The target is a GGDEF domain-containing protein from Clostridium.

Target sequence: MNYKELGKERLIEIIEEKEKLIEEFKSLKIKLQYNACMDDVTGVLNRIAGLEILEKTILESARQEENFIICFADIDDFKKVNDVVGHIEGDKILEEVGSILRANIRKTDTVFRIGGDEFIIIFPDTTLQVAKTICSRVCMDIYELKEMYNSNYKIGLSCGLSQYNFNSKISASELIRMADEGMYANKRGKR

Starting nanobody, numbered sequentially along the chain: EVQVVESGGGLVQPGGSLRLSCAASGFTFNSSHYFGGWYRQAPGNQHERVAIILSSGSTLYPDSVKGRFTISRDNAKNTGYLQMNSLKSEDTAVYYCAAASRGPGAKPYWGQGTQVTVSS

A model of the two together, with the target as the first chain:
């Protein structure tokens, strides 16, 4: 099509049509990116997308000389709860936990599902105290949700935190293992 | 005595909107108590949770109302709200609000409900 030979009205029509197509393409791109990176049940990032962001955060930490925090979180007794209420209701619990996690983190933070009932939160450029405050708020929201259900089973969240020091050169796997160990210690203290 | 009272129900056409209010007395929100949510019951059915607002401000909705209903609260007025838009006939029910106290042994406080009827 030779646009130079078209009249003003025809050019305006073409521009409006292309603007509509661009907007439709942007919407489709967002949907495809969401589906590729998101966990279907919980609405947080999936394992692959989350681990990729963690690796990038480690690289950025070294470049910026800034420490960061991760939290490893696990739903208390989820297998036992799932056995009582069934898998469909268990998925609703996972969805609600995902919603609470997303609502409590900052725009710069990331949350992803690493396993069945396990989540990781990445707190870039953040102190341990700030991360503890956010995680405490998440735990309180989950407690309040349980009270509204008036159920015979306890739903809770156990959290462990670990700090990445920008000079440490530890791997993402080691950082996660350290947070997991802290989470497990805190879970035992609830007994 | 601690009480909650629902208001704002009524008859509305499909596609219409209503705003429900939940007024609390005998306690103050934003202290040891909080506004917890909205439930509904249609004849012959059990209570269905339709909106929860947590102390953090986090909100939860089931798929049946997500995008149409909005829960909020005004702690200064000691009042919770449910904005219901794009109402459907299946939204017809008695709507109840709940408030809860914090701490061990907490139990929710329920009102008597307000009728919402969606009919053409």
């Amino acid at each position: 099509m030779n646009y130079k030979e078209l009249g003003k009205e025809r050019l305006i029509e073409i521009i409006e049509e292309k603007e509509k197509l661009i907007e439709e393409f942007k919407s489709l791109k967002i949907k495809l990116q969401y589906n590729a990176c998101m966990d279907d049940v919980t609405g947080v990032l999936n394992r692959i997308a989350g681990l990729e962001i963690l690796e990038k955060t480690i690289l950025e930490s070294a470049r910026q000389e800034e420490n960061f925090i991760i939290c490893f979180a696990d739903i208390d007794d989820f297998k036992k709860v799932n056995d009582v209420v069934g898998h469909i209701e268990g998925d609703k619990i996972l969805e609600e936990v995902g919603s609470i996690l997303r609502a409590n983190i900052r725009k710069t933070d990331t949350v992803f599902r690493i396993g069945g009932d396990e989540f990781i939160i990445i707190f870039p450029d953040t102190t341990l105290q700030v991360a503890k405050t956010i995680c405490s708020r998440v735990c309180m929201d989950i407690y309040e949700l349980k009270e509204m259900y008036n159920s015979n089973y306890k739903i809770g969240l156990s959290c462990g935190l670990s700090q990445y020091n920008f000079n440490s050169k530890i791997s993402a796997s080691e950082l996660i293992r350290m947070a997991d160990e802290g989470m497990y210690a805190n879970k035992r203290g609830k007994r | 005595e601690v009480q909650v009272v629902e208001s704002g129900g009524g008859l509305v056409q499909p596609g219409g909107s209503l705003r429900l209010s939940c007024a609390a007395s005998g306690f103050t929100f934003n202290s040891s108590h909080y506004f917890g949510g909205w439930y509904r019951q249609a004849p012959g059915n059990q209570h269905e949770r339709v909106a929860i607002i947590l102390s953090s401000g986090s909100t939860l909705y089931p798929d049946s109302v997500k995008g149409r209903f909005t829960i909020s609260r005004d702690n200064a007025k000691n009042t919770g709200y449910l904005q219901m838009n794009s109402l459907k006939s299946e939204d017809t029910a008695v709507y109840y609000c709940a408030a809860a106290s914090r701490g061990p042994g907490a139990k929710p406080y329920w009102g008597q409900g307000t009728q919402v009827t969606v009919s053409s």

All structures and effects on binding described here come from computational prediction, not from laboratory measurement.

The first candidate changes tyrosine 34 to histidine in the binder's CDR1, where the tyrosine rests against target Glu144. Predicted affinity is essentially unchanged, and the starting design remains the incumbent. The histidine hydrogen-bonds to Glu144 and touches both it and target Met148, while binder Ile52 gains contact with target Tyr149. Binder Tyr39, however, loses its hold on Met148, so gains and losses may cancel.

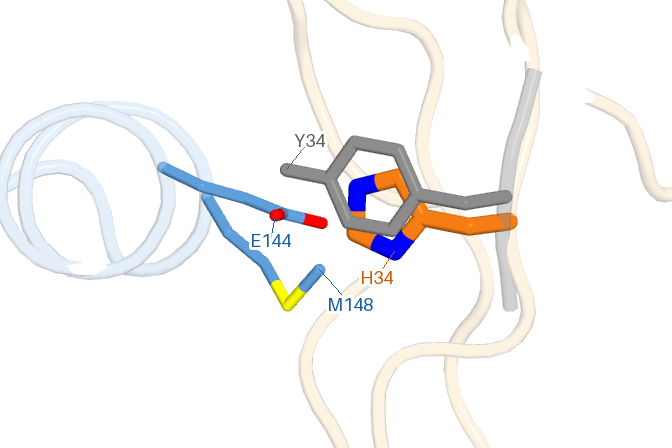
Tyrosine 34 to histidine beside target Glu144 and Met148, with the old side chain gray, the new one orange and target residues blue. These views use one predicted model apiece and draw its polar contacts as dashes; a bond that most other predictions lack is treated as absent in the text.

In CDR2, serine 56 to glycine removes a side chain that lies against target Arg137 and hydrogen-bonds to target Asp141. The calculation strongly disfavors the substitution. No reliable bound arrangement emerges, so the lost hydrogen bond and a more flexible loop are only plausible explanations.

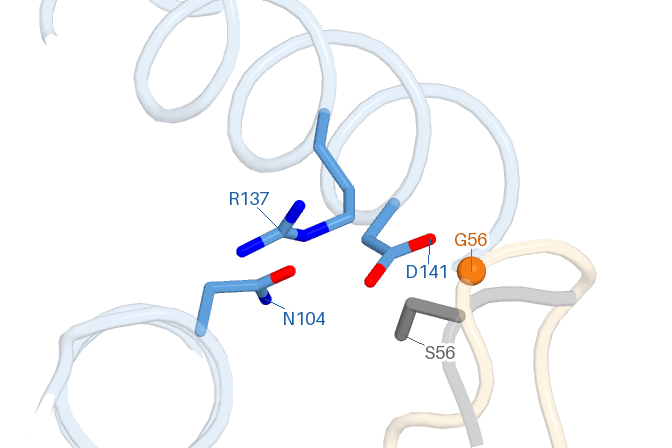
Serine 56 to glycine, with target Asn104, Arg137 and Asp141.

Serine 58 to valine replaces another CDR2 hydrogen-bond partner of target Asp141. Predicted affinity is much higher, and this candidate becomes the incumbent. Valine gives up the bond and settles against Ala103 on a target helix. A small branched hydrocarbon probably suits that nonpolar surface better than a hydroxyl, which must shed water to be buried.

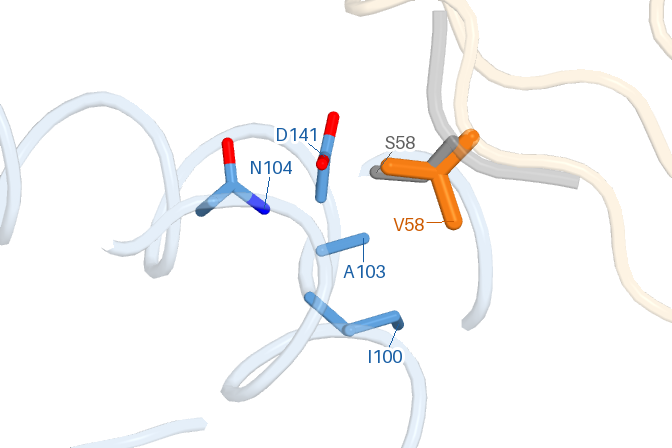
Serine 58 to valine among target Ile100, Ala103, Asn104 and Asp141.

With Val58 carried forward, the next candidate changes alanine 100 to valine in CDR3, where the alanine has no persistent target contact. The calculation is indifferent, and alanine stays. The valine only grazes target Met148, apparently too lightly to matter.

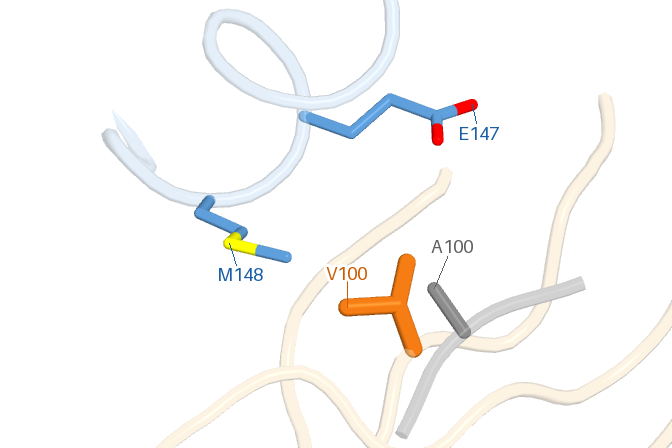
Alanine 100 to valine near target Glu147 and Met148.

Glycine 103 to leucine alters a CDR3 residue whose backbone hydrogen-bonds to target Tyr143. Predicted affinity stays level with the incumbent's, and the substitution is not retained. Leucine makes no lasting contact with the target, which suggests that the backbone bond contributes little.

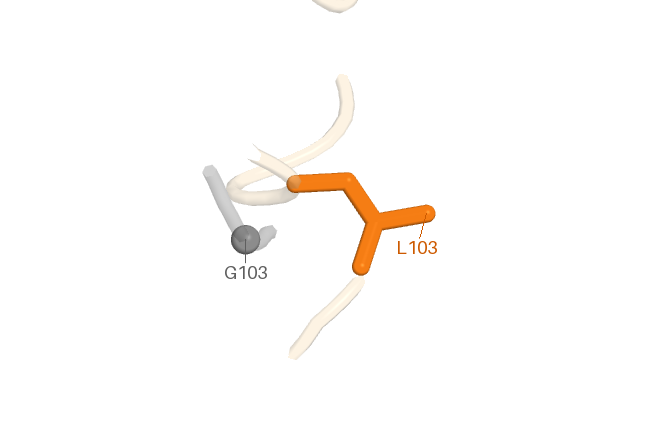
Glycine 103 to leucine, with no target residue near enough to draw.

Glycine 103 to valine places a shorter, beta-branched side chain at the same backbone contact with target Tyr143. Again the calculation shows no preference, so glycine remains. Valine merely brushes Tyr143, and the two results together suggest a tolerant position at the edge of the interface.

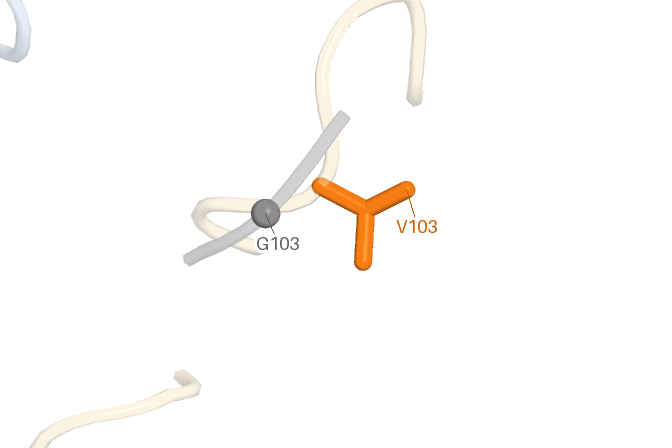
Glycine 103 to valine, with no target residue within drawing range.

Serine 56 to glutamine puts a longer polar group where the binder meets target Arg137 and Asp141. Predicted affinity is much lower. Glutamine lies against both residues but does not reproduce the hydrogen bond to Asp141. Polarity alone seems insufficient here, since a donor must also be positioned to meet its acceptor.

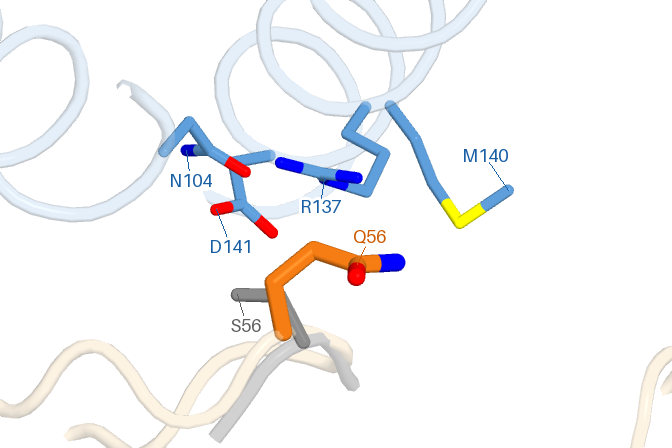
Serine 56 to glutamine, with target Asn104, Arg137, Met140 and Asp141.

Serine 56 to leucine exchanges that same hydroxyl partner of target Asp141 for a hydrocarbon. This candidate is strongly disfavored by the calculation and yields no dependable model of the complex. Its contacts are therefore unknown, but leucine has no side-chain donor and is probably a poor match for a charged patch.

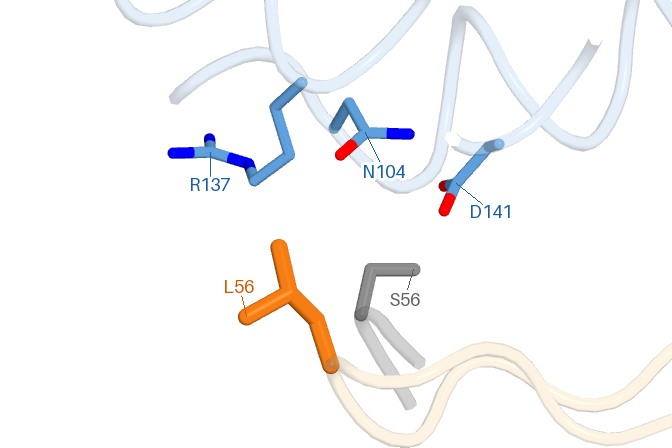
Serine 56 to leucine, laid onto the earlier design's pose beside target Asn104, Arg137 and Asp141.

Next comes serine 55 to glutamate, at a CDR2 residue that hydrogen-bonds to target Glu144 through both backbone and side chain. Predicted affinity falls far below the incumbent's. The backbone bond survives, but the side-chain bond gives way to two neighboring carboxylates, whose repulsion is the likely cause. Binder Tyr39 also loses its packing against target Met148, and binder Leu60 its packing against target Glu96.

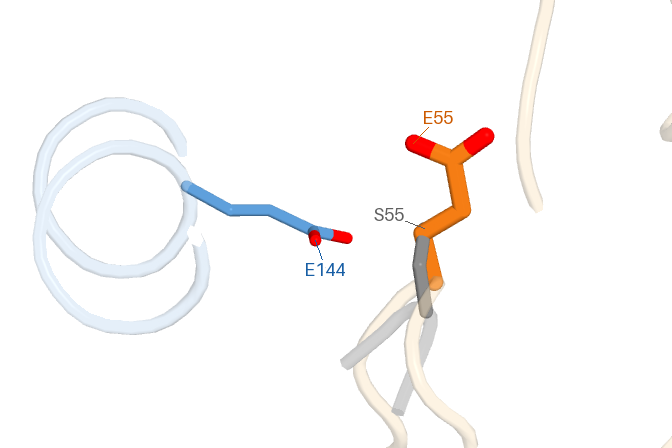
Serine 55 to glutamate beside target Glu144.

Histidine 33 to threonine changes a CDR1 residue with no sustained contact across the interface. The calculation favors it, and Thr33 joins Val58 in a new incumbent. Threonine makes no sustained contact either, but binder Phe35 now packs against target Glu144 and Met148, while binder Tyr34 leaves Glu144. The benefit thus appears indirect, perhaps through a loop adjustment that presents a different aromatic ring to the helix.

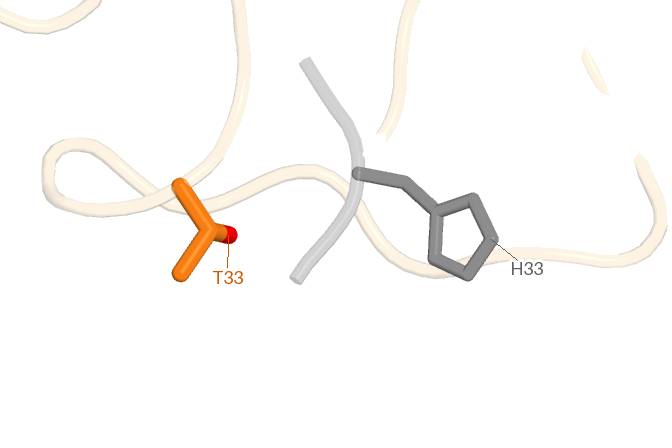
Histidine 33 to threonine, with the old binder laid onto the new pose and no target residue close enough to draw.

On this background comes serine 56 to arginine, replacing a residue still hydrogen-bonded to target Asp141. Predicted affinity is higher, and Arg56 is carried forward. The arginine forms a salt bridge with Asp141, hydrogen-bonds to target Asn104 and lies along target Arg137. The two arginines bring like charges close together, but the new polar interactions appear to outweigh that cost.

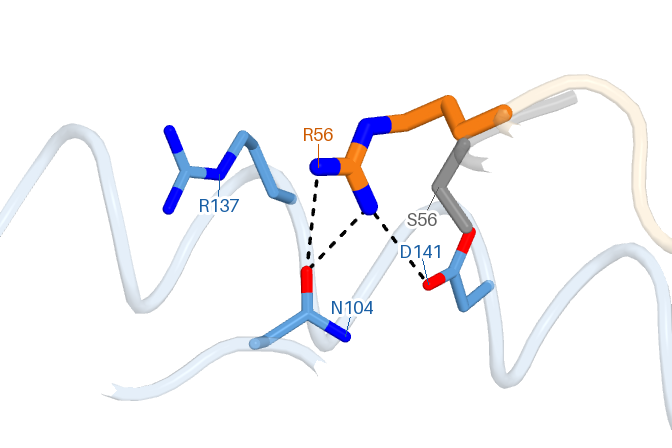
Serine 56 to arginine, with target Asn104, Arg137 and Asp141.

Arginine 56 to alanine cuts the side chain that engages target Asn104, Arg137 and Asp141 back to a methyl group. The calculation disfavors this heavily and cannot place the binder with confidence. As with glycine and leucine, the lack of a donor for Asp141 is a reasonable explanation.

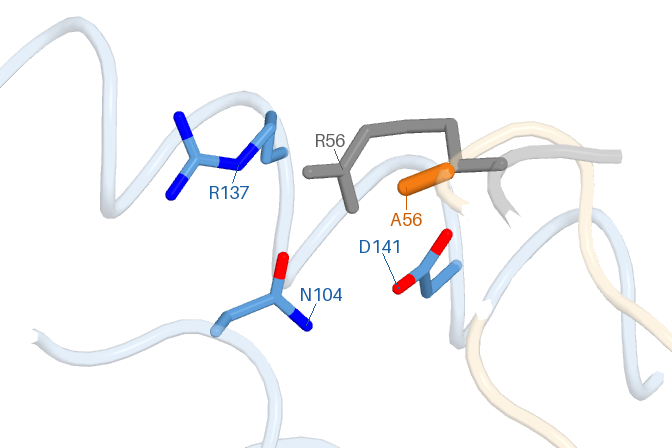
Arginine 56 to alanine, with target Asn104, Arg137 and Asp141.

At the base of CDR3, alanine 98 to glutamate replaces a residue in only marginal contact with target Met148. The result is a much lower predicted affinity. Glutamate touches Met148 just as lightly, but binder Phe35 loses its packing against target Glu144, Glu147 and Met148, while binder Leu60 gains contact with target Leu145. The larger, charged residue may unsettle the seating of Phe35 on an already acidic surface.

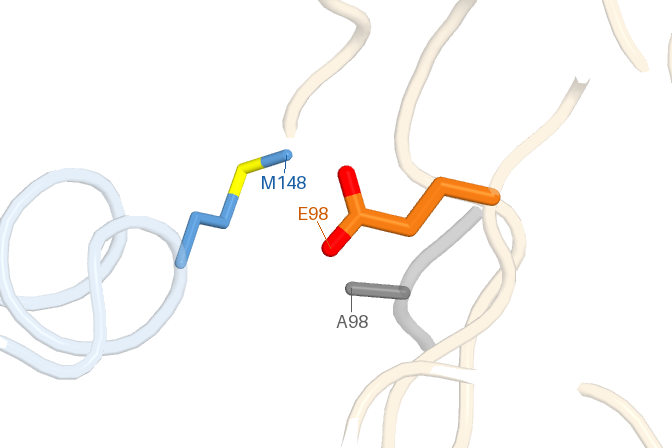
Alanine 98 to glutamate near target Met148.

Arginine 102 to isoleucine concerns a CDR3 residue that forms a salt bridge with target Glu144 in the starting design but rests on target Met140 in the incumbent. The substitution is disfavored by the calculation. Isoleucine loses the Met140 contact and scarcely reaches Glu144, and binder Pro108 comes away from target Glu147. Arginine's length, and possibly its charge, may help hold this loop against the helix.

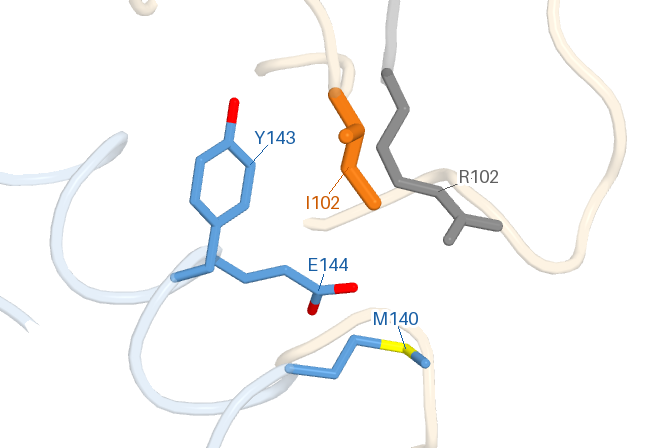
Arginine 102 to isoleucine, with target Met140, Tyr143 and Glu144.

Arginine 56 to glutamine offers a neutral amide in place of the cation that meets target Asn104, Arg137 and Asp141. Predicted affinity is lower, and arginine stays. On this background glutamine does hydrogen-bond to Asp141, and it also packs against Arg137 and bonds to its backbone. It lacks the salt bridge and the link to Asn104, which probably explains the shortfall, while its hydrogen bonds may explain why it costs less than alanine.

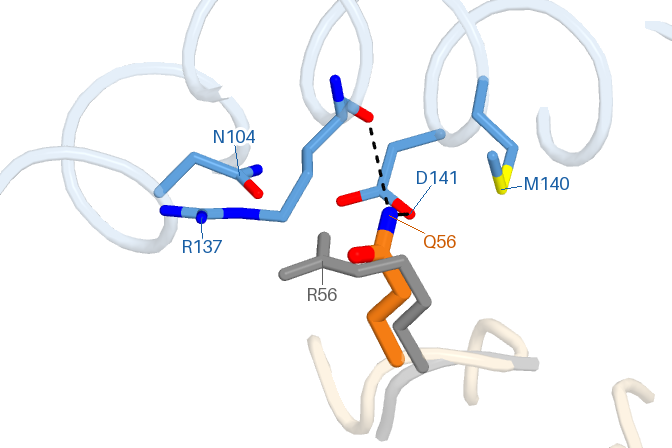
Arginine 56 to glutamine, with target Asn104, Arg137, Met140 and Asp141.

The best design of the series combines histidine 33 to threonine, serine 56 to arginine and serine 58 to valine. Its predicted affinity is much higher than that of the starting nanobody, and its interface is modelled with confidence.

Final sequence: EVQVVESGGGLVQPGGSLRLSCAASGFTFNSSTYFGGWYRQAPGNQHERVAIILSRGVTLYPDSVKGRFTISRDNAKNTGYLQMNSLKSEDTAVYYCAAASRGPGAKPYWGQGTQVTVSS

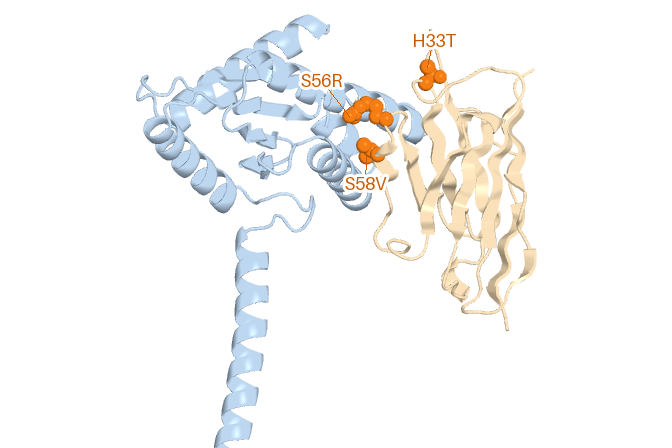
The whole final complex, with the target pale blue, the binder pale orange and the side chains that differ from the start as orange spheres.

Against this largely helical, acidic site, the predictions favor a binder whose CDR2 combines well-placed hydrogen-bond donors with compact nonpolar groups. Binder position 56 does best with arginine, which reaches target Asp141 and Asn104. Position 55 prefers serine to glutamate opposite target Glu144, and position 58 prefers valine to serine against target Ala103. Nearby, binder Leu54 and Leu60 cover target Ile100.

Around target Met148, the favored model gathers binder Phe35, Tyr39 and Ile52, with Thr33 apparently helping Phe35 indirectly. In CDR3, the long Arg102 rests on target Met140 and Pro108 on target Glu147. The framework adds salt bridges from Arg49 to target Glu89 and Glu96 and from Kys66's place in the sequence, a lysine, to target Glu95, although no candidate tests these framework contacts.

The predictions argue against glycine or nonpolar residues at binder position 56, with glutamine also inferior there, against glutamate at 55 or 98, and against isoleucine at 102. The substitutions tried at binder positions 34, 100 and 103 make little computed difference.